# Designing an antibody Fv against a Fructobacillus DUF2969 protein

The target is a DUF2969 domain-containing protein from Fructobacillus, possibly a single domain of it: MSKKNQSFAVSLKKEGDLVKVFVDEREIGQIEENQGTFAGTLGKQVVIASAQSEDEALQAMLASYNLYY

The starting antibody Fv: VH: QVQLPESGPRLVKPSETLSLTCSVSGESISSNIHFWTWIRQHPGKGLEWIGNILSTGIAYYSPSLKTRLTISIDTSKNQFYLRLNSATAADTAVYYCARFSSSYSGGYLHPHYMDVWGQGTTVTVSS VL: DIVMTQSPLSLPVTPGEPASISCRSSQSPVNSNGKNLVDWYLQKPGQSPQLLIYLVSNRASGVPDRFSGSGSGTYFTLKISRVEAEDVGVYYCMQRSRMTITFGQGTKVEIK

Folding the sequences together gives this model.
Amino acid sequence: MSKKNQSFAVSLKKEGDLVKVFVDEREIGQIEENQGTFAGTLGKQVVIASAQSEDEALQAMLASYNLYY
Amino acid sequence: QVQLPESGPRLVKPSETLSLTCSVSGESISSNIHFWTWIRQHPGKGLEWIGNILSTGIAYYSPSLKTRLTISIDTSKNQFYLRLNSATAADTAVYYCARFSSSYSGGYLHPHYMDVWGQGTTVTVSS
Amino acid sequence: DIVMTQSPLSLPVTPGEPASISCRSSQSPVNSNGKNLVDWYLQKPGQSPQLLIYLVSNRASGVPDRFSGSGSGTYFTLKISRVEAEDVGVYYCMQRSRMTITFGQGTKVEIK
């Protein structure tokens, strides 16, 4: 476990076909499953269109968010 | 220990393509959270970011280079690549690869920081 | 692009004395979560760059506490409380907002 003062809490909330992604309780984007692949969006921007798993989409979103957004 | 040796031709003729390889050792490049980064430094000048890539193929490019630039990754070879078309003398520089690192586990995301750099390779663009 | 402008570009120092380097951004490098995406690097003579400070004020592993960073808005500062001979090199600020990375021009710190 990392130290809380140098890390950000990530949480997911399932709402129907969507998984909303939060960092420190602020919604940053969502994951949508479509026909076995997963699209990850930050705000209105698609970061990854066809991930092979929810976790792959999540990590691509988190990496892009953490580095640039 | 993670190491990022750069390799490729050290002399490139004008109008030709500058191509470099970064060979990652000491860990798998298949991390979904690290950005694999190209940076260059012109003679006597400062650092310039070129671009970076995730193992999933998602890439971000410097706007000034974007029209000539491709960064790619081959996870089976544990390598990522720089391709810069239509080289000019202005592309003469030391080229570095670097890892922009983070971790995500236990519901916690760490800050990204560029903690591992290659030793750099000099590329000269000249007739 | 966000332009990062460093001052001074050359900084001769006497060992044991403080040093301060500033970096001004043409636009605020803040993300949607209120964090300033500014990092600092040192390139010692003949070496690759190394990380000193990330996210304005966090020291990287192994960086002595004589290094500190601060700032907000468009103005950021790196301070060395007591310069040592090993601190010579070129210091760069860097921003990474809006899906781009830009470096300052560098500040060459050398012993007087």

The site centres on a target helix running through E56 to Y68, with Y69 just beyond it. Beside it lie an N-terminal loop and strand, K4 to L12, and the strand residues R26, V47 and I48.

Numbering is sequential along each chain. Antibody residues are marked heavy-chain or light-chain, and unmarked residues are the target's. All structures, and all verdicts on whether binding rises, falls or holds, come from computation rather than measurement. Each design is built on and compared with the baseline, the best design so far.

## CDR-L1 and CDR-H3

Does light-chain N33R favour binding or disfavour it?

Prediction: Neither, it seems. The asparagine hydrogen-bonds to R26 and rests against it. The longer arginine instead lies against F8 and Y65 and hydrogen-bonds to Y65 and the Y69 backbone. One set of contacts apparently replaces another of similar worth, and the baseline stays.

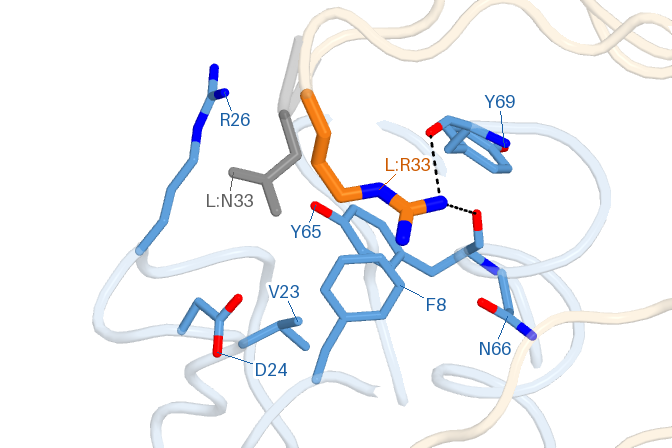
Light-chain N33R near target F8, R26, Y65 and Y69, with the old side chain gray, the new one orange and target residues blue. Throughout, dashed lines are the polar contacts of just the one model drawn; a bond that most other predictions lack is treated as absent in the text.

Is the interaction with the target likely to be reinforced by heavy-chain Y108R?

Prediction: Yes, likely reinforced. The tyrosine lies against S7 and A9. Arginine keeps both contacts and adds hydrogen bonds to the side chain and backbone of S7. A flexible hydrogen-bond donor probably suits this polar spot better than a ring does. The mutation joins the baseline.

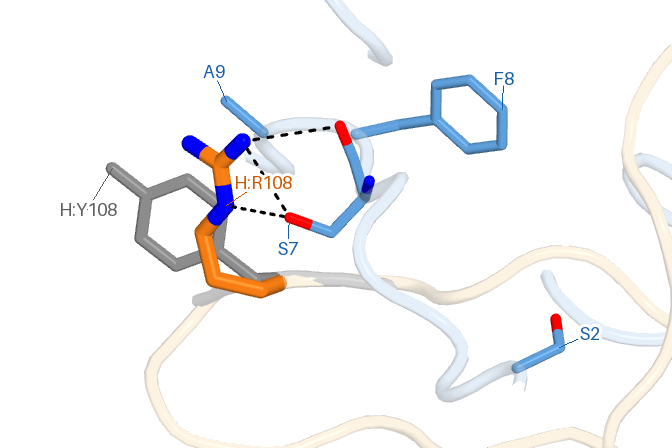
Heavy-chain Y108R beside target S7, F8 and A9.

After heavy-chain F100I, does the binder bind the target more or less avidly?

Prediction: Much less avidly, it seems. Both side chains touch L67, while heavy-chain N32 and I33 lose contacts along the helix. The broad ring may cover L67 and support the surrounding loops in a way that branched isoleucine cannot. The phenylalanine stays.

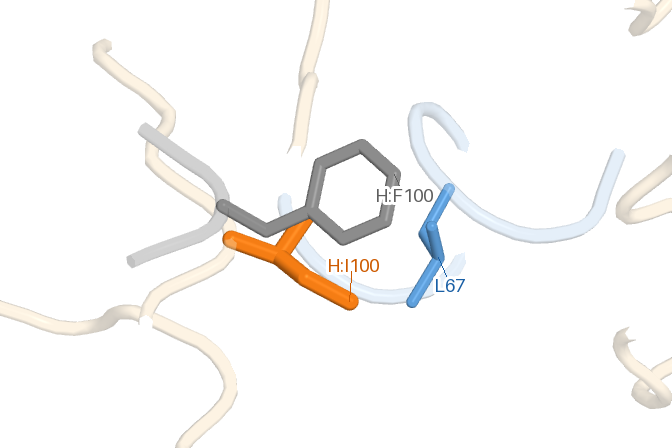
Heavy-chain F100I next to target L67.

Does heavy-chain F100M favour binding or disfavour it?

Prediction: Disfavours it strongly. Methionine also reaches L67, and helix contacts again slip, including that of heavy-chain L54 with A63. With two nonpolar replacements faring so poorly, the position probably needs the ring's shape as well as its hydrophobicity. The baseline is unchanged.

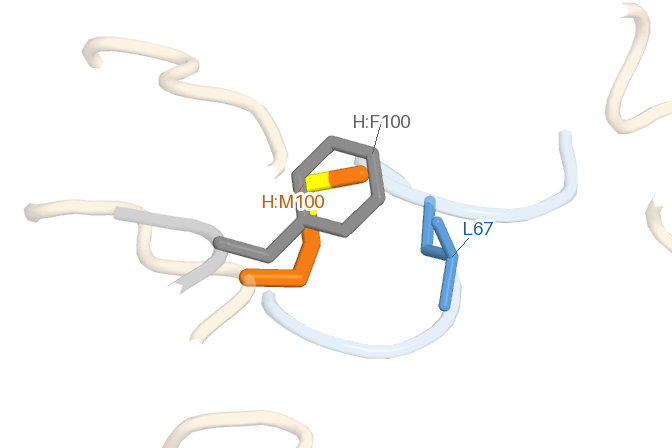
Heavy-chain F100M next to target L67.

## Around the target's helix and strands

Is the interaction likely to be reinforced by light-chain S32W/R98K?

Prediction: No, likely left as is. Tryptophan keeps the serine's backbone bond with Y69, loses the one to R26, and spreads over I28, L42, Y65 and Y69. Lysine preserves the arginine's backbone bond with Y68, which needs no particular side chain. The extra nonpolar contact brings the pair no evident gain, and neither is adopted.

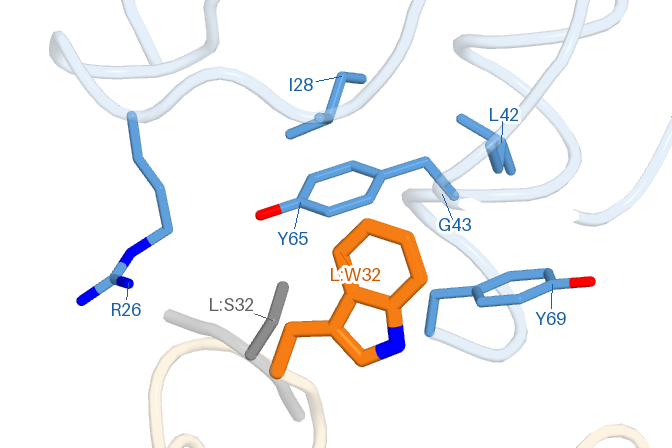
Light-chain S32W among target R26, I28, L42, Y65 and Y69.

After heavy-chain T56S/L109D, does the binder hold the target more or less avidly?

Prediction: Far less avidly, it seems. In the baseline, the threonine touches I48 and E56, while the leucine lies against L62 and N66 and pairs its backbone with F8. The variant cannot be placed reliably on the target, so its contacts are unknown. Burying a charged aspartate near L62 is a plausible cost, though serine's missing methyl group could also matter. Both are dropped.

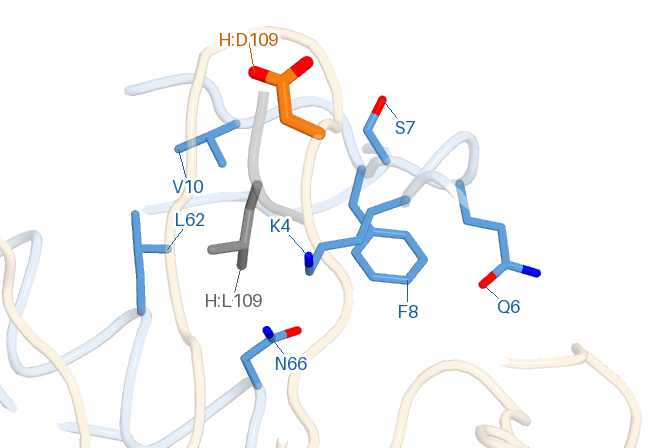
Heavy-chain L109D, laid onto the earlier design's pose, near target F8, L62 and N66.

Does heavy-chain I58W/L109Y favour binding or disfavour it?

Prediction: Disfavours it. Tryptophan keeps the isoleucine's contacts with V47 and I48 and adds a hydrogen bond to the V47 backbone. Tyrosine keeps the leucine's contacts and also leans on F8. However, heavy-chain I33 and L54 leave A63, and heavy-chain H110 loses its backbone bond to N66. The added bulk may push the antibody off the helix, though either ring could be responsible. Neither is kept.

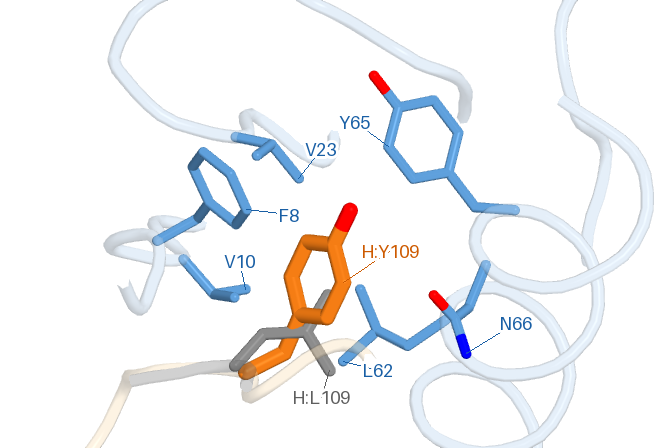
Heavy-chain L109Y among target F8, V10, L62, Y65 and N66.

Is the interaction likely to be reinforced by heavy-chain I58L/H112S?

Prediction: No, likely left as is. Leucine holds V47 but loses I48. The histidine touches A63, N66 and L67 and hydrogen-bonds to N66, whereas serine only touches N66. The contacts do not explain why these losses cost so little. The baseline stands.

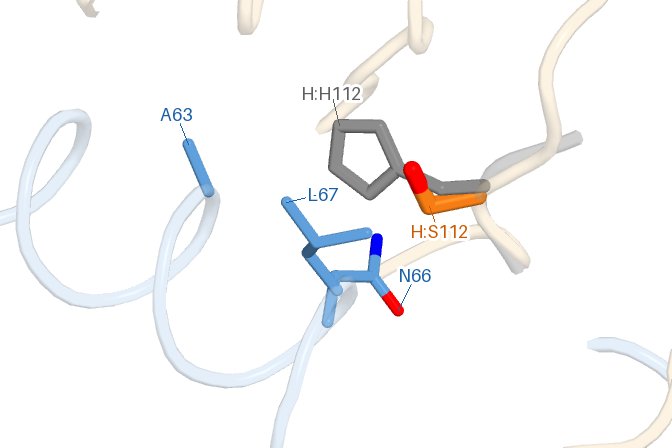
Heavy-chain H112S facing target A63, N66 and L67.

After heavy-chain S102Q/light-chain L37I, is the target bound more or less avidly?

Prediction: Apparently neither; binding looks unchanged. The serine only grazes N66, and the longer glutamine reaches A63. The change from leucine to isoleucine shifts a contact from Y68 to Y69. These look like even exchanges, and neither is carried forward.

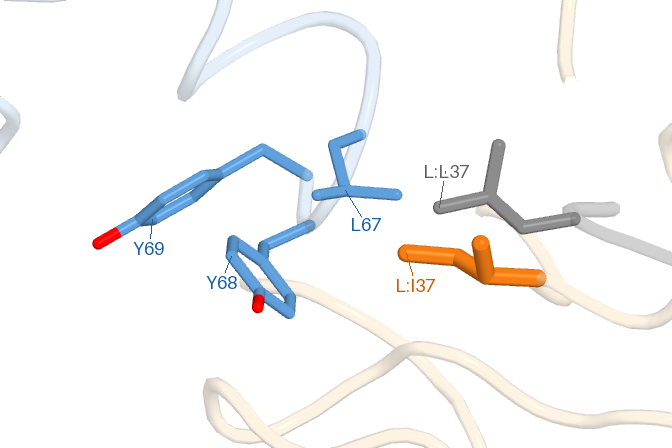
Light-chain L37I beside target L67, Y68 and Y69.

## The target's N-terminal strand and C-terminal tyrosines

Does heavy-chain R108Y/light-chain S32G favour binding or disfavour it?

Prediction: Disfavours it. The restored tyrosine lies along S7, F8 and A9 but lacks the arginine's hydrogen bonds to S7. Glycine gives up the serine's backbone bonds with R26 and Y69, and light-chain R98 loses its bond with Y68. The result fits the earlier preference for arginine, although the glycine's flexibility may add to the loss. The baseline keeps its arginine and serine.

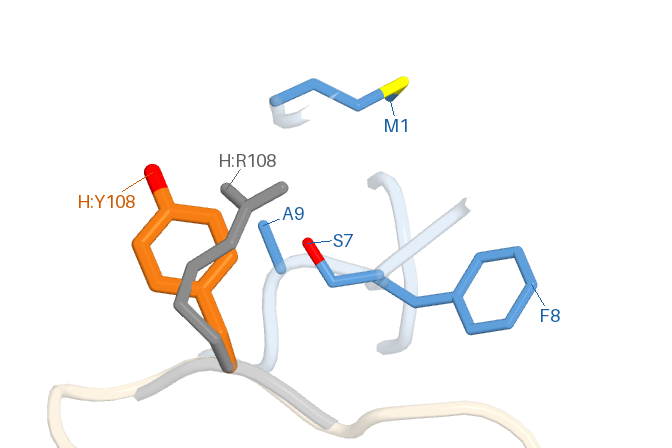
Heavy-chain R108Y beside target S7, F8 and A9.

Is the interaction likely to be reinforced by light-chain L37W?

Prediction: No, likely undermined. Leucine rests on Y68, whereas tryptophan touches N66 instead. Some new contacts form nearby, but heavy-chain I33 and L54 lose A63 and heavy-chain T56 loses E56. Since isoleucine was tolerated in a paired design, the large indole probably crowds the end of the helix. The leucine stays.

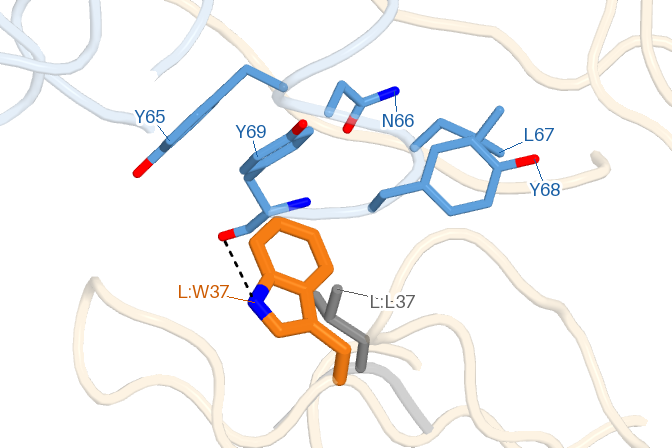
Light-chain L37W near target N66, L67, Y68 and Y69.

After heavy-chain Y60L/L109D, does the binder bind more or less avidly?

Prediction: Much less avidly, it seems. The mutations remove a tyrosine that hydrogen-bonds to S64 and touches Y68, and again put a charge in place of the leucine beside L62. No dependable bound arrangement emerges. The aspartate is common to both designs that behave this way, which makes it a suspect, but it is never tested alone. The pair is set aside.

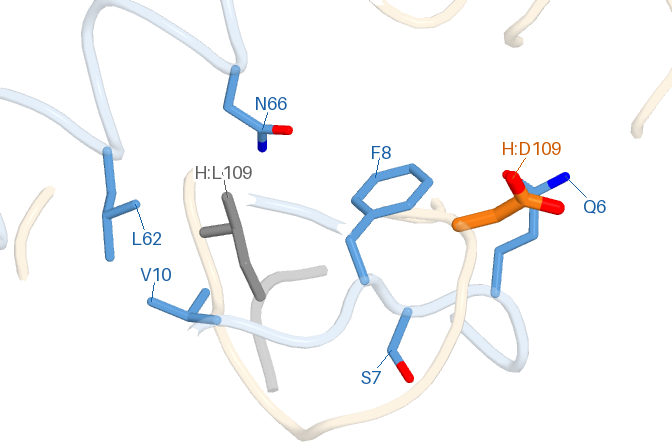
Heavy-chain L109D, overlaid on the earlier design's pose, with target F8, V10, L62 and N66.

## CDR-H2 and the CDR3 loops

Does heavy-chain G106R/light-chain M99G favour binding or disfavour it?

Prediction: Favours it. Heavy-chain position 106 has no lasting target contact as either glycine or arginine. The light-chain methionine lies against Y68 and Y69, which its replacement only brushes, and heavy-chain Y60 now reaches Y69. Removing the methionine may let that tyrosine settle closer, but the contacts explain little and cannot divide the credit. Both mutations enter the baseline.

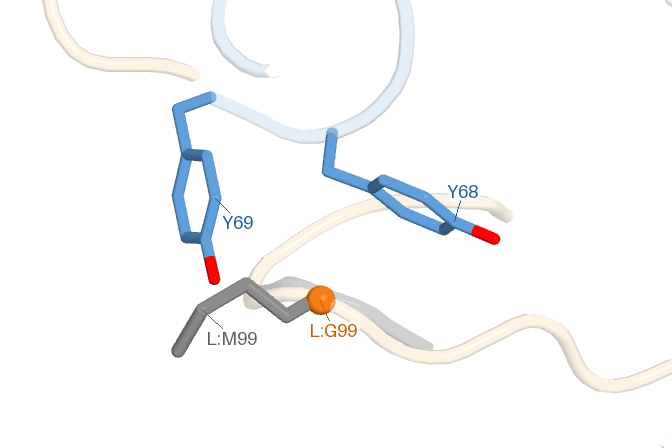
Light-chain M99G beside target Y68 and Y69.

Is the interaction likely to be reinforced by heavy-chain Y60I/light-chain R96Q?

Prediction: No, likely severely undermined. The tyrosine hydrogen-bonds to S64 and touches Y68 and Y69, while isoleucine makes no sustained contact. The arginine lies against L67 and bonds to the backbone of N66 and L67, while glutamine scarcely reaches L67. Arginine is well suited to the exposed carbonyls and partial negative charge at a helix's C-terminal end. Either loss could account for the drop, and both original residues stay.

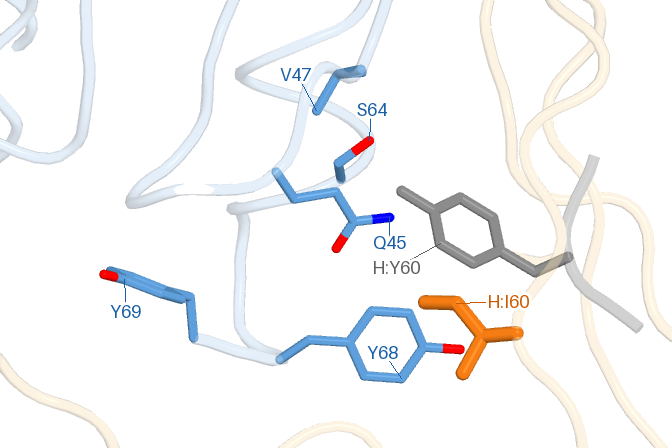
Heavy-chain Y60I near target S64, Y68 and Y69.

After heavy-chain S55Y/G107F, is the target bound more or less avidly?

Prediction: More avidly, it seems. The serine makes no lasting contact, but tyrosine is long enough to hydrogen-bond to Q59. Phenylalanine preserves the glycine's backbone pairing with V10 and adds nonpolar contact with that valine. Both extend the interface without displacing existing contacts, so either may contribute. The baseline takes both.

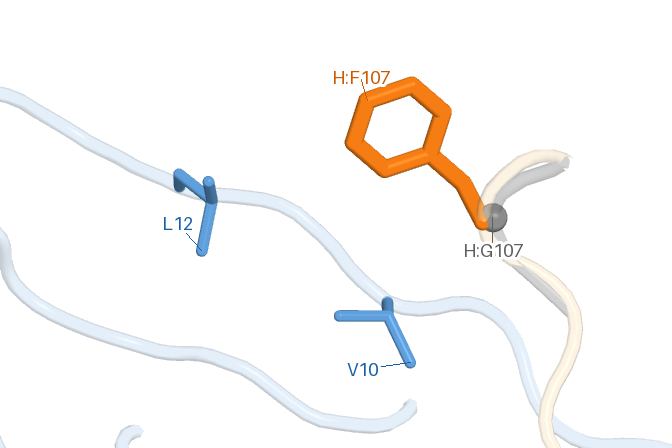
Heavy-chain G107F beside target V10 and L12.

Does heavy-chain Y113A/light-chain I101L favour binding or disfavour it?

Prediction: Disfavours it. Neither the tyrosine nor the alanine steadily touches the target, and leucine meets Y68 as isoleucine does. The losses appear elsewhere: heavy-chain Y60 leaves Y69, heavy-chain F107 stops packing against V10, and heavy-chain H110 loses its bond to N66. The tyrosine may brace CDR-H3, although the leucine could also shift the fit. Neither mutation is kept.

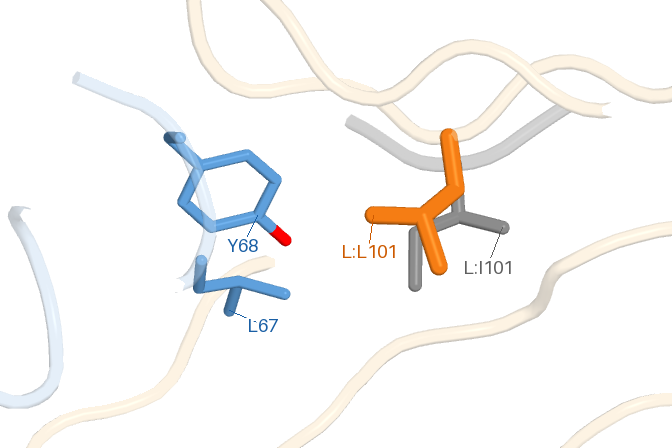
Light-chain I101L beside target L67 and Y68.

## The whole interface

The best design carries heavy-chain S55Y/G106R/G107F/Y108R and light-chain M99G. It is predicted to bind far better than the starting Fv, with a confidently modelled interface.

Its sequence: VH: QVQLPESGPRLVKPSETLSLTCSVSGESISSNIHFWTWIRQHPGKGLEWIGNILYTGIAYYSPSLKTRLTISIDTSKNQFYLRLNSATAADTAVYYCARFSSSYSRFRLHPHYMDVWGQGTTVTVSS VL: DIVMTQSPLSLPVTPGEPASISCRSSQSPVNSNGKNLVDWYLQKPGQSPQLLIYLVSNRASGVPDRFSGSGSGTYFTLKISRVEAEDVGVYYCMQRSRGTITFGQGTKVEIK

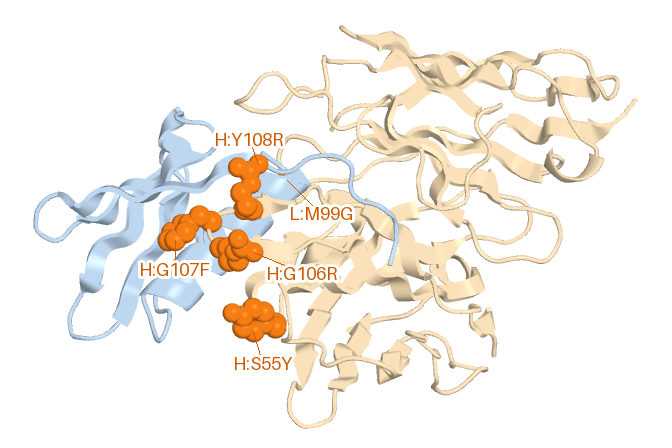
The final complex, with the target pale blue, the binder pale orange and side chains that differ from the start shown as orange spheres.

What does this target want from a binder?

Along the N-terminal strand, the predictions favour backbone pairing of heavy-chain 107 and 109 with V10 and F8, leucine at heavy-chain 109 beside L62, and arginine at heavy-chain 108 to bond with S7. Along the helix, they favour phenylalanine at heavy-chain 100 against L67, tyrosine at heavy-chain 60 for S64 and Y68, and arginine at light-chain 96 for the backbone of N66 and L67. Those last two are tested only alongside other mutations. Light-chain 37 appears to suit a modest aliphatic side chain.

At the edges, the predictions favour heavy-chain Y55 and F107 together, reaching Q59 and V10, and heavy-chain R106 together with light-chain G99. They argue against aliphatic replacements for heavy-chain F100, tryptophan at light-chain 37 and paired large rings at heavy-chain 58 and 109. Aspartate at heavy-chain 109 is probably best avoided too. Extra contacts alone, like those of light-chain R33 or W32, do not guarantee stronger predicted binding.